# Tuning a nanobody against a Streptomyces integrase

The target was an integrase from Streptomyces, or possibly a single domain of it. The site was a helical surface where alanines and other nonpolar residues lay among arginines, aspartates and a histidine.

Target sequence: MDRHRIPDDLLAAQTAWYVTYERLVSVQHTGAAVHRRHLLALSRRIAAHPFWETPAGTPAARVELKEIGRRLAARDAAP

Starting nanobody: QWQLVESGGGLVQAGGSLRLSCTASGFTFSDHPMAWYRQTAGNEREWVAFIISPDVAVYAKSVKGRFTISRDNAKNTVYLQMNSLKPEDTAVYYCATDRELRSGRGITHWGQGTPVTVSS

Here is the predicted structure of the unmutated complex.
Amino acid sequence: MDRHRIPDDLLAAQTAWYVTYERLVSVQHTGAAVHRRHLLALSRRIAAHPFWETPAGTPAARVELKEIGRRLAARDAAP
Amino acid sequence: QWQLVESGGGLVQAGGSLRLSCTASGFTFSDHPMAWYRQTAGNEREWVAFIISPDVAVYAKSVKGRFTISRDNAKNTVYLQMNSLKPEDTAVYYCATDRELRSGRGITHWGQGTPVTVSS
Repeated sequence: MDRHRIPDDLLAAQTAWYVTYERLVSVQHTGAAVHRRHLLALSRRIAAHPFWETPAGTPAARVELKEIGRRLAARDAAP
Repeated sequence: QWQLVESGGGLVQAGGSLRLSCTASGFTFSDHPMAWYRQTAGNEREWVAFIISPDVAVYAKSVKGRFTISRDNAKNTVYLQMNSLKPEDTAVYYCATDRELRSGRGITHWGQGTPVTVSS
């Protein structure tokens, strides 16, 4: 078993966080409040994930999650 | 008070399609990410798809290209369109979202599930 493997749903939430962030920085008015609420909801889902209670849920895994999620968001945002 | 009600499950032959629905009540639907999970007997729930806004959706590798998650915020409903179904997709499908408690901790709210059987 790969103990440092990041669960797919956790990675999906982190990826969505970055896509939503890109949406936030591209809006000029009322859309920003919606995107900020979505970022908060995603942040809470990521923080509450059971993975962090397992031995694999290390600070290094959090850094890796952010790095992979950022890369996936850049590729998913490009058609 | 928070309720998620799934529907649309059933029996379908491999290669077929089904559309699942999940209607939400008791919260501001548009503010919450929605997800579909599935579960087979004796196993943990497996994440399938996630959507936060009509144009931001993410999929598990096993379903990408075959399943589409969507939401209609005016109807408080999230959908899962399942195409090119395989016997491996047989499971009880659950709609889910997260709720923040007054303490600041989150909990997951689940629907009751809708069973899907894909016969070969």

Residues are numbered sequentially along each chain, not by an antibody scheme. All structures and effects on binding were computed, and none was measured at the bench.

In the starting model, the nanobody's CDR2 covered target A16, V19, H38 and L42, while framework residues Y37 and W47 met the area around target D9. Binder D31, D55, D98 and E100 formed salt bridges with target R37, R23, R45 and R44, respectively. Each candidate was built on the best design so far, called the baseline, and compared with it.

## S30A/F50Y

Binder S30, in CDR1, only grazed target H38, whereas F50, in CDR2, rested against target A16, L42 and R45. Predicted affinity following S30A/F50Y turned out lower, and the starting design remained the baseline. The candidate could not be placed reliably on the target. Burying a tyrosine hydroxyl may have been costly, but the two mutations' effects could not be separated.

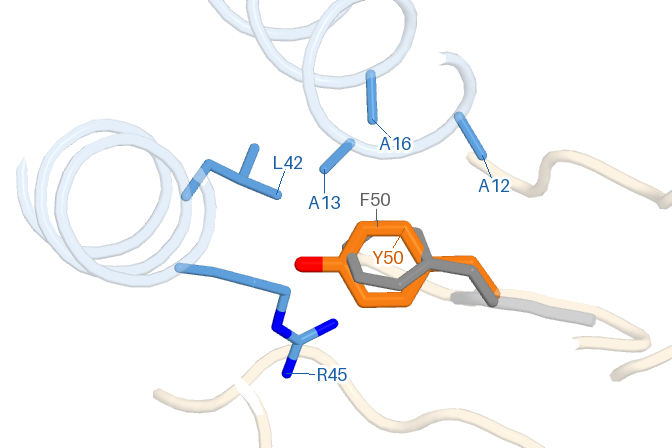
F50Y is shown with the old side chain in gray, the new one in orange, and target A12, A13, A16, L42 and R45 in blue. Dashes in these pictures mark polar contacts in a single prediction; the text follows the consensus of the predictions, so the two can differ.

## D31K

This mutation reversed the charge of the CDR1 aspartate paired with target R37. Were D31K adopted, the target was expected to be held far more weakly, so it was set aside. No dependable binding geometry emerged. The likely cause was that attraction to the arginine had become repulsion.

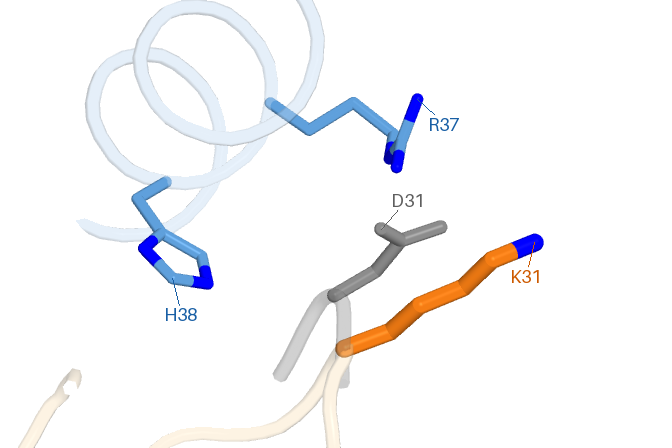
D31K is shown beside target R37 and H38.

## I52V

Binder I52, in CDR2, lay against target H38 and L42, and valine shortened it by one carbon. Modeled engagement of the target by the I52V variant intensified, and it became the baseline. Valine kept the same partners, and binder P33 now reached target L42. The smaller side chain probably let the neighboring loop settle closer.

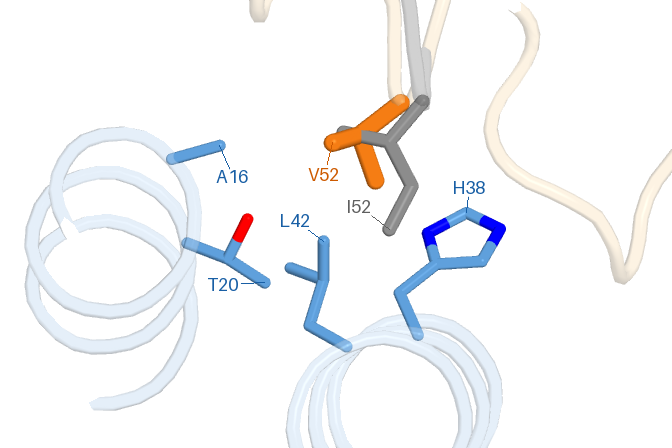
I52V is shown among target A16, T20, H38 and L42.

## S53T

The next candidate added a methyl group to CDR2 residue S53, which just brushed target H38. The computed verdict on S53T was that it destabilized binding, and serine stayed. Threonine made fuller contact with target H38, so the contacts alone did not explain the loss.

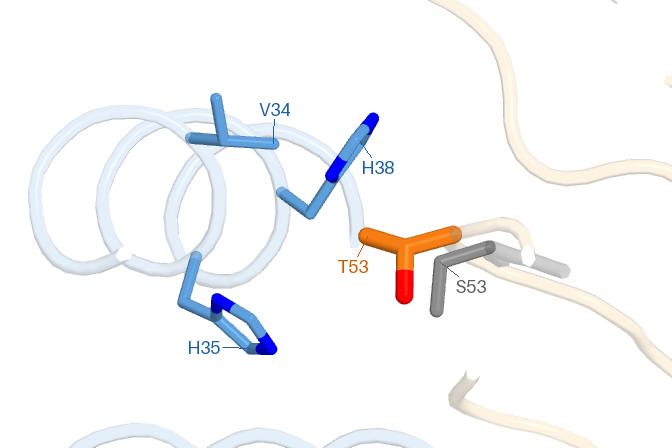
S53T is shown near target V34, H35 and H38.

## V56I/L101G

Binder V56, in CDR2, touched target V19, while L101, in CDR3, had no lasting contact with the target. With the binder modified through V56I/L101G, its predicted affinity rose, and both mutations were carried forward. I56 spanned target V19, T20 and R23, and G101 still had no steady partner. Binder V58 lost contact with target A16. Broader packing by isoleucine was a plausible reason, although glycine might also have helped by altering CDR3, and neither was tested alone.

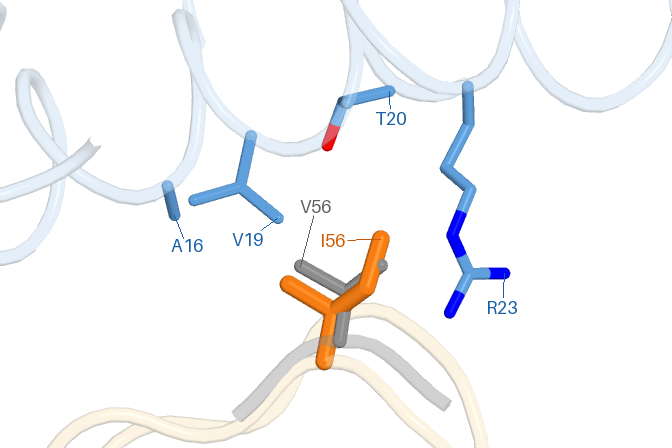
V56I is shown with target A16, V19, T20 and R23.

## V52L

Leucine replaced the CDR2 valine that sat against target H38 and L42. Under V52L, the modeled interface became much weaker, and valine was retained. Leucine touched the same residues, but the nanobody shifted. It gained contacts with target R23, T15 and D76, while CDR1 lost the S30 backbone hydrogen bond to target H38, the D31 salt bridge to target R37 and P33 packing against target A41. The longer side chain seemed to lever CDR1 away.

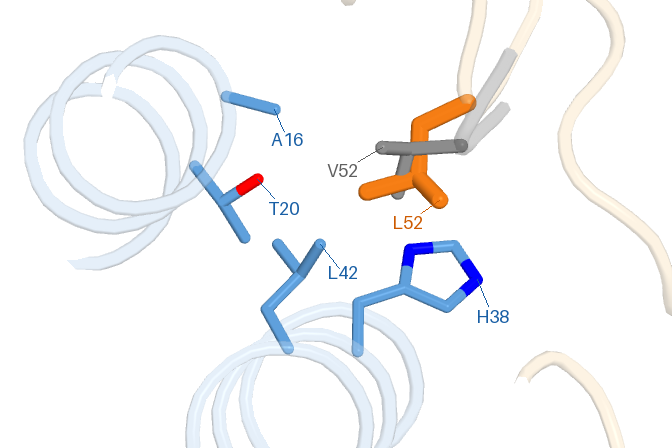
V52L is shown among target A16, T20, H38 and L42.

## D31T

Binder D31 both leaned on target R37 and paired with its charge. After the neutral substitution D31T, computed affinity came out lower, and the baseline stood. Threonine preserved the packing but could not form the salt bridge. Together with the larger penalty for lysine, this suggested that the negative charge itself mattered.

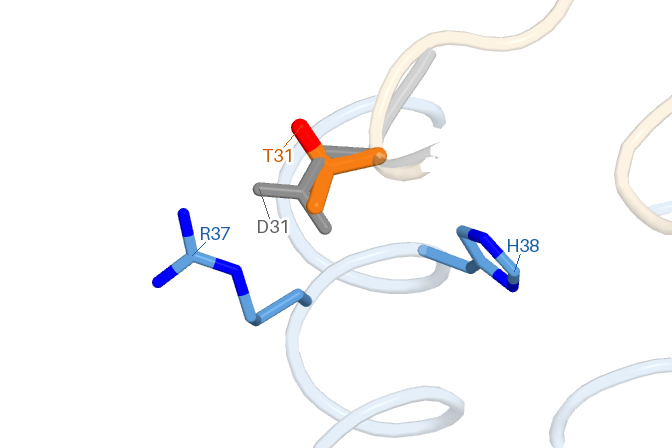
D31T is shown next to target R37 and H38.

## P33V/S53I

In CDR1, P33 nestled against target A41 and L42, and in CDR2, S53 skimmed target H38. With P33V/S53I in place, the target was predicted to be held more weakly, and neither mutation was kept. V33 retained only target L42, and I53 made glancing contacts with target R23, H35 and H38. Binder F50 exchanged target R45 for A12 and A13. Losing the proline's fit may have hurt, though either mutation could have been responsible.

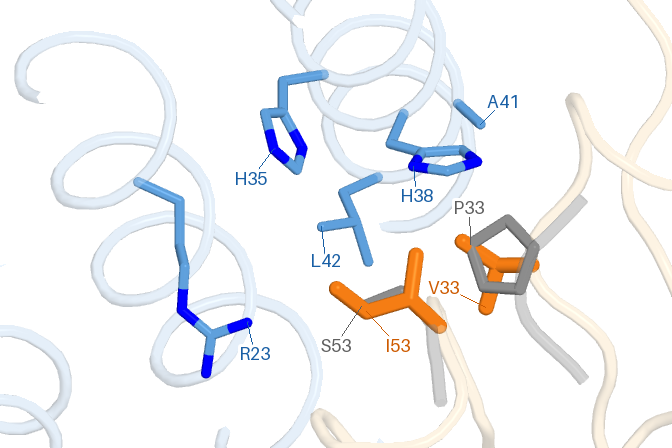
P33V/S53I is shown with target R23, H35, H38, A41 and L42.

## V52I/R99E

This candidate restored isoleucine where binder V52 met target H38 and L42, and reversed the charge of CDR3 residue R99, which had no stable target contact. Predicted engagement by the V52I/R99E variant waned, and it was dropped. I52 kept the same partners, and E99 found none. CDR1 contacts rearranged, with P33 trading target L42 for R45. The hydrogen bonds from binder S30 to target H38 and from binder Y37 to target R45 disappeared. This fitted the earlier preference for valine, although R99E may have contributed.

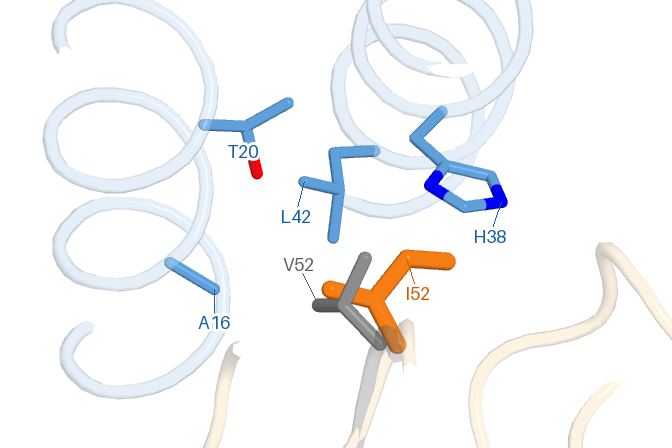
V52I is shown among target A16, T20, H38 and L42.

## F50E

Glutamate replaced the CDR2 phenylalanine that covered target A16, L42 and R45. The calculation judged F50E destabilizing for binding, so phenylalanine stayed. E50 formed a salt bridge with target R45 but gave up the ring's packing, and binder Y37 lost its hydrogen bond to that arginine. Neither the charge pair nor new contacts from binder V58 and I107 appeared to make up for the lost nonpolar cover.

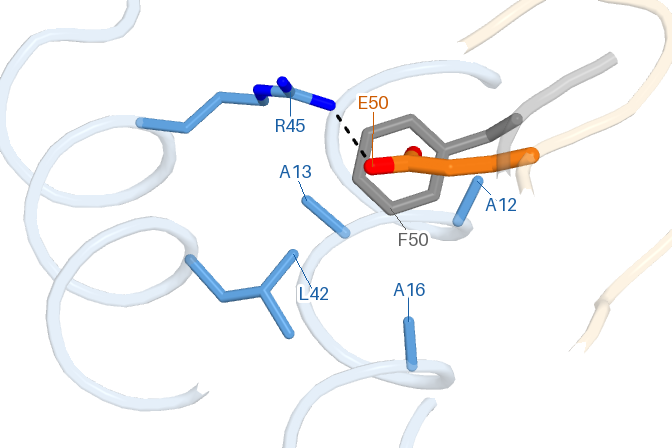
F50E is shown with target A12, A13, A16, L42 and R45.

## P33F

Here an aromatic ring replaced the CDR1 proline lying against target A41 and L42. When the binder was modified through P33F, its modeled affinity fell, and proline was kept. Despite its size, phenylalanine hardly reached either residue. Binder S30 lost its backbone hydrogen bond to target H38, although binder D55 gained one to target R23. Proline's compact, rigid ring probably suited both the surface and the shape of the loop.

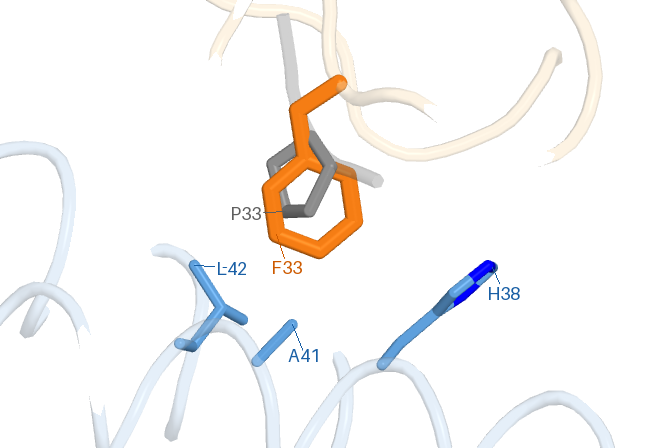
P33F is shown beside target H38, A41 and L42.

## S53F/E100W

Binder S53 lightly touched target H38, while E100, in CDR3, lay along target R44 and formed a salt bridge with it. Under S53F/E100W, the predicted interface became far weaker, and the pair was discarded. F53 contacted target T20, V34, H35 and H38, and W100 contacted target R44, R45 and A48. The salt bridge was gone, however, as was binder Y37's packing against target D9. Lost charge pairing, crowding at position 53, or both may have outweighed the added contact.

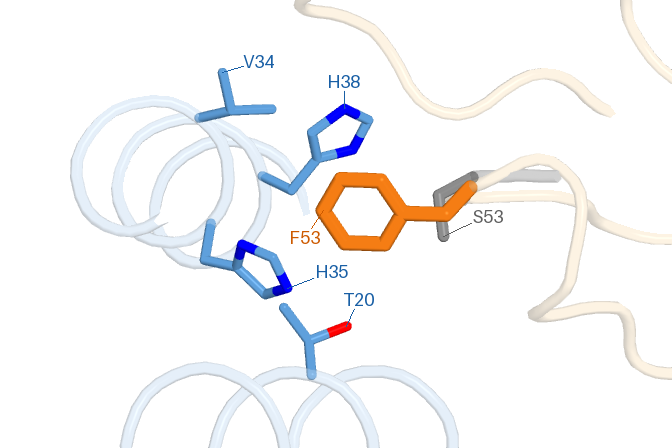
S53F is shown with target T20, V34, H35 and H38.

## V52H

This mutation put a polar ring where binder V52 met target H38 and L42. Affinity following V52H was computed to be lower, leaving the baseline unchanged. Histidine kept those neighbors, but the nanobody moved, gaining contacts with target D8, A12 and H38 while losing the same CDR1 interactions as with leucine. Extra bulk again seemed to displace that loop.

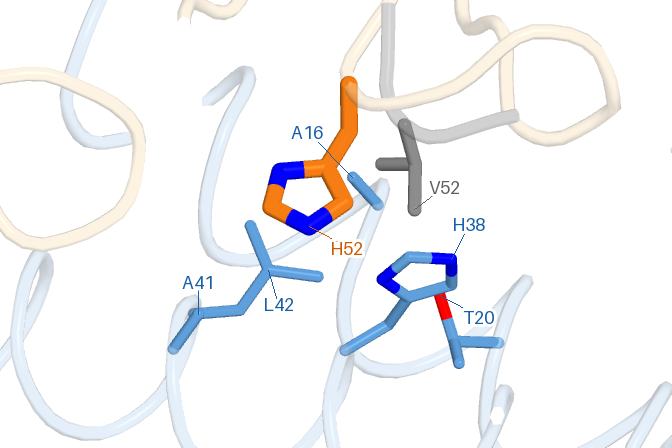
V52H is shown among target A16, T20, H38, A41 and L42.

## G106R

Binder G106, in CDR3, made only marginal contact with target A48. Were G106R adopted, the target was expected to be held less tightly, so glycine remained. Arginine reached target R45, A48 and H49, and binder V58 picked up target T15 and A16. The new positive charge sat close to that of target R45, however, and repulsion probably outweighed the packing.

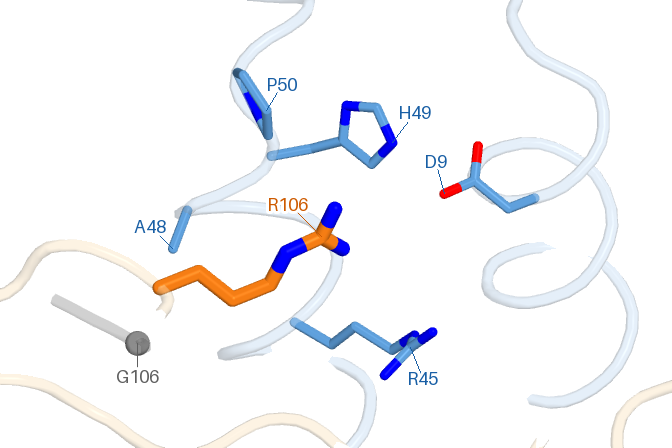
G106R is shown with target D9, R45, A48, H49 and P50.

## V58Y

Tyrosine replaced CDR2 residue V58, which rested on target A12. Modeled engagement by the V58Y variant strengthened, and it became the baseline. Y58 extended across target A12, T15 and A16. Binder F50 exchanged target A16 for A12 and A13, and binder Y37 lost its packing against target D9. The short side chains on this stretch of helix likely left room for a broad ring to lie against it.

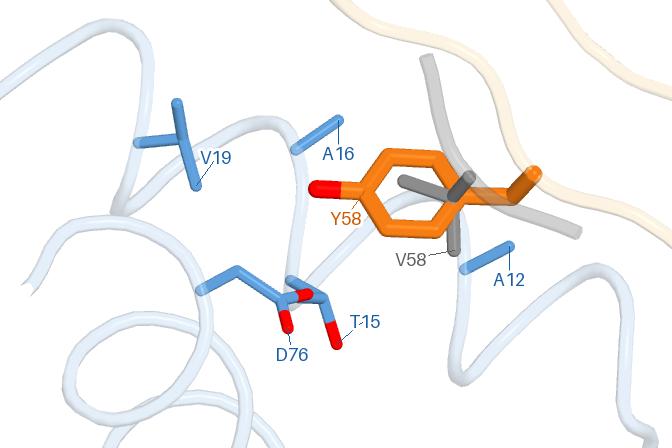
V58Y is shown with target A12, T15, A16, V19 and D76.

## V52F

This candidate placed a large nonpolar ring where binder V52 contacted target H38 and L42. The computed verdict on V52F was that it strongly destabilized binding, and it was rejected. Phenylalanine kept those contacts and added target T20, but binder F50 lost target A12 and A13. As with the other larger residues tried here, the position seemed too tight to take the bulk without disturbing nearby packing.

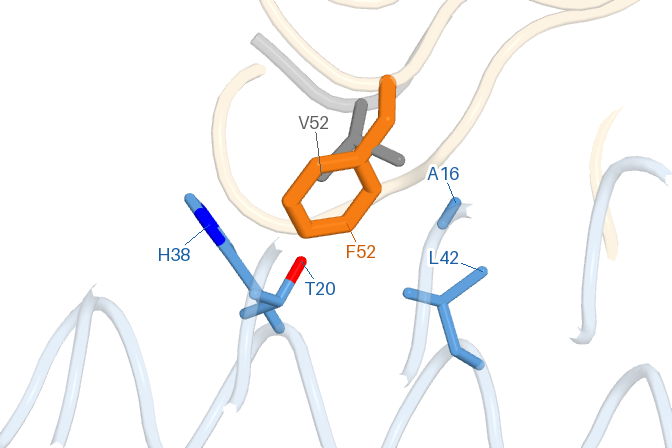
V52F is shown among target A16, T20, H38 and L42.

## The design carrying I52V/V56I/V58Y/L101G

The best design overall combined I52V/V56I/V58Y/L101G. It was predicted to bind far better than the starting nanobody, and its interface was modeled with confidence.

Final sequence: QWQLVESGGGLVQAGGSLRLSCTASGFTFSDHPMAWYRQTAGNEREWVAFIVSPDIAYYAKSVKGRFTISRDNAKNTVYLQMNSLKPEDTAVYYCATDREGRSGRGITHWGQGTPVTVSS

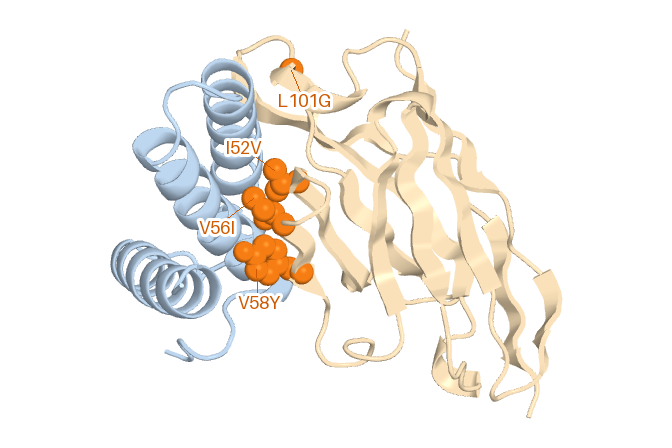
The whole final complex is shown with the target in pale blue, the binder in pale orange, and the side chains changed by I52V/V56I/V58Y/L101G as orange spheres.

## What this target wants from a binder

The predictions favored a largely nonpolar center with side chains sized to the surface. Binder W47, F50 and Y58 laid aromatic rings over the helix around target A12, with F50 also reaching target L42 and R45. Valine was the best residue tried at binder position 52, against target H38 and L42, and proline was the best at 33, against target A41 and L42. Binder I56 covered target V19 and R23, though its benefit was seen only together with L101G.

Around that center, the favored design met the target's arginines with acidic side chains: binder D31, D55, D98 and E100 paired with target R37, R23, R45 and R44. The evidence was clearest for D31, the only one of these mutated alone. Hydrogen bonds from binder S30 to target H38 and from binder Y37 to target D9 and R45 completed the interface.

The predictions argued against residues larger than valine at binder position 52, removing the negative charge at 31, trading the ring at 50 for a charge, and placing a positive residue beside target R45. Every candidate that enlarged binder S53 also fared worse, though only S53T isolated that position. Added contact alone was a poor guide, and the modeled gains came where packing grew while the CDR1 contacts and the salt bridges to the target's arginines stayed intact.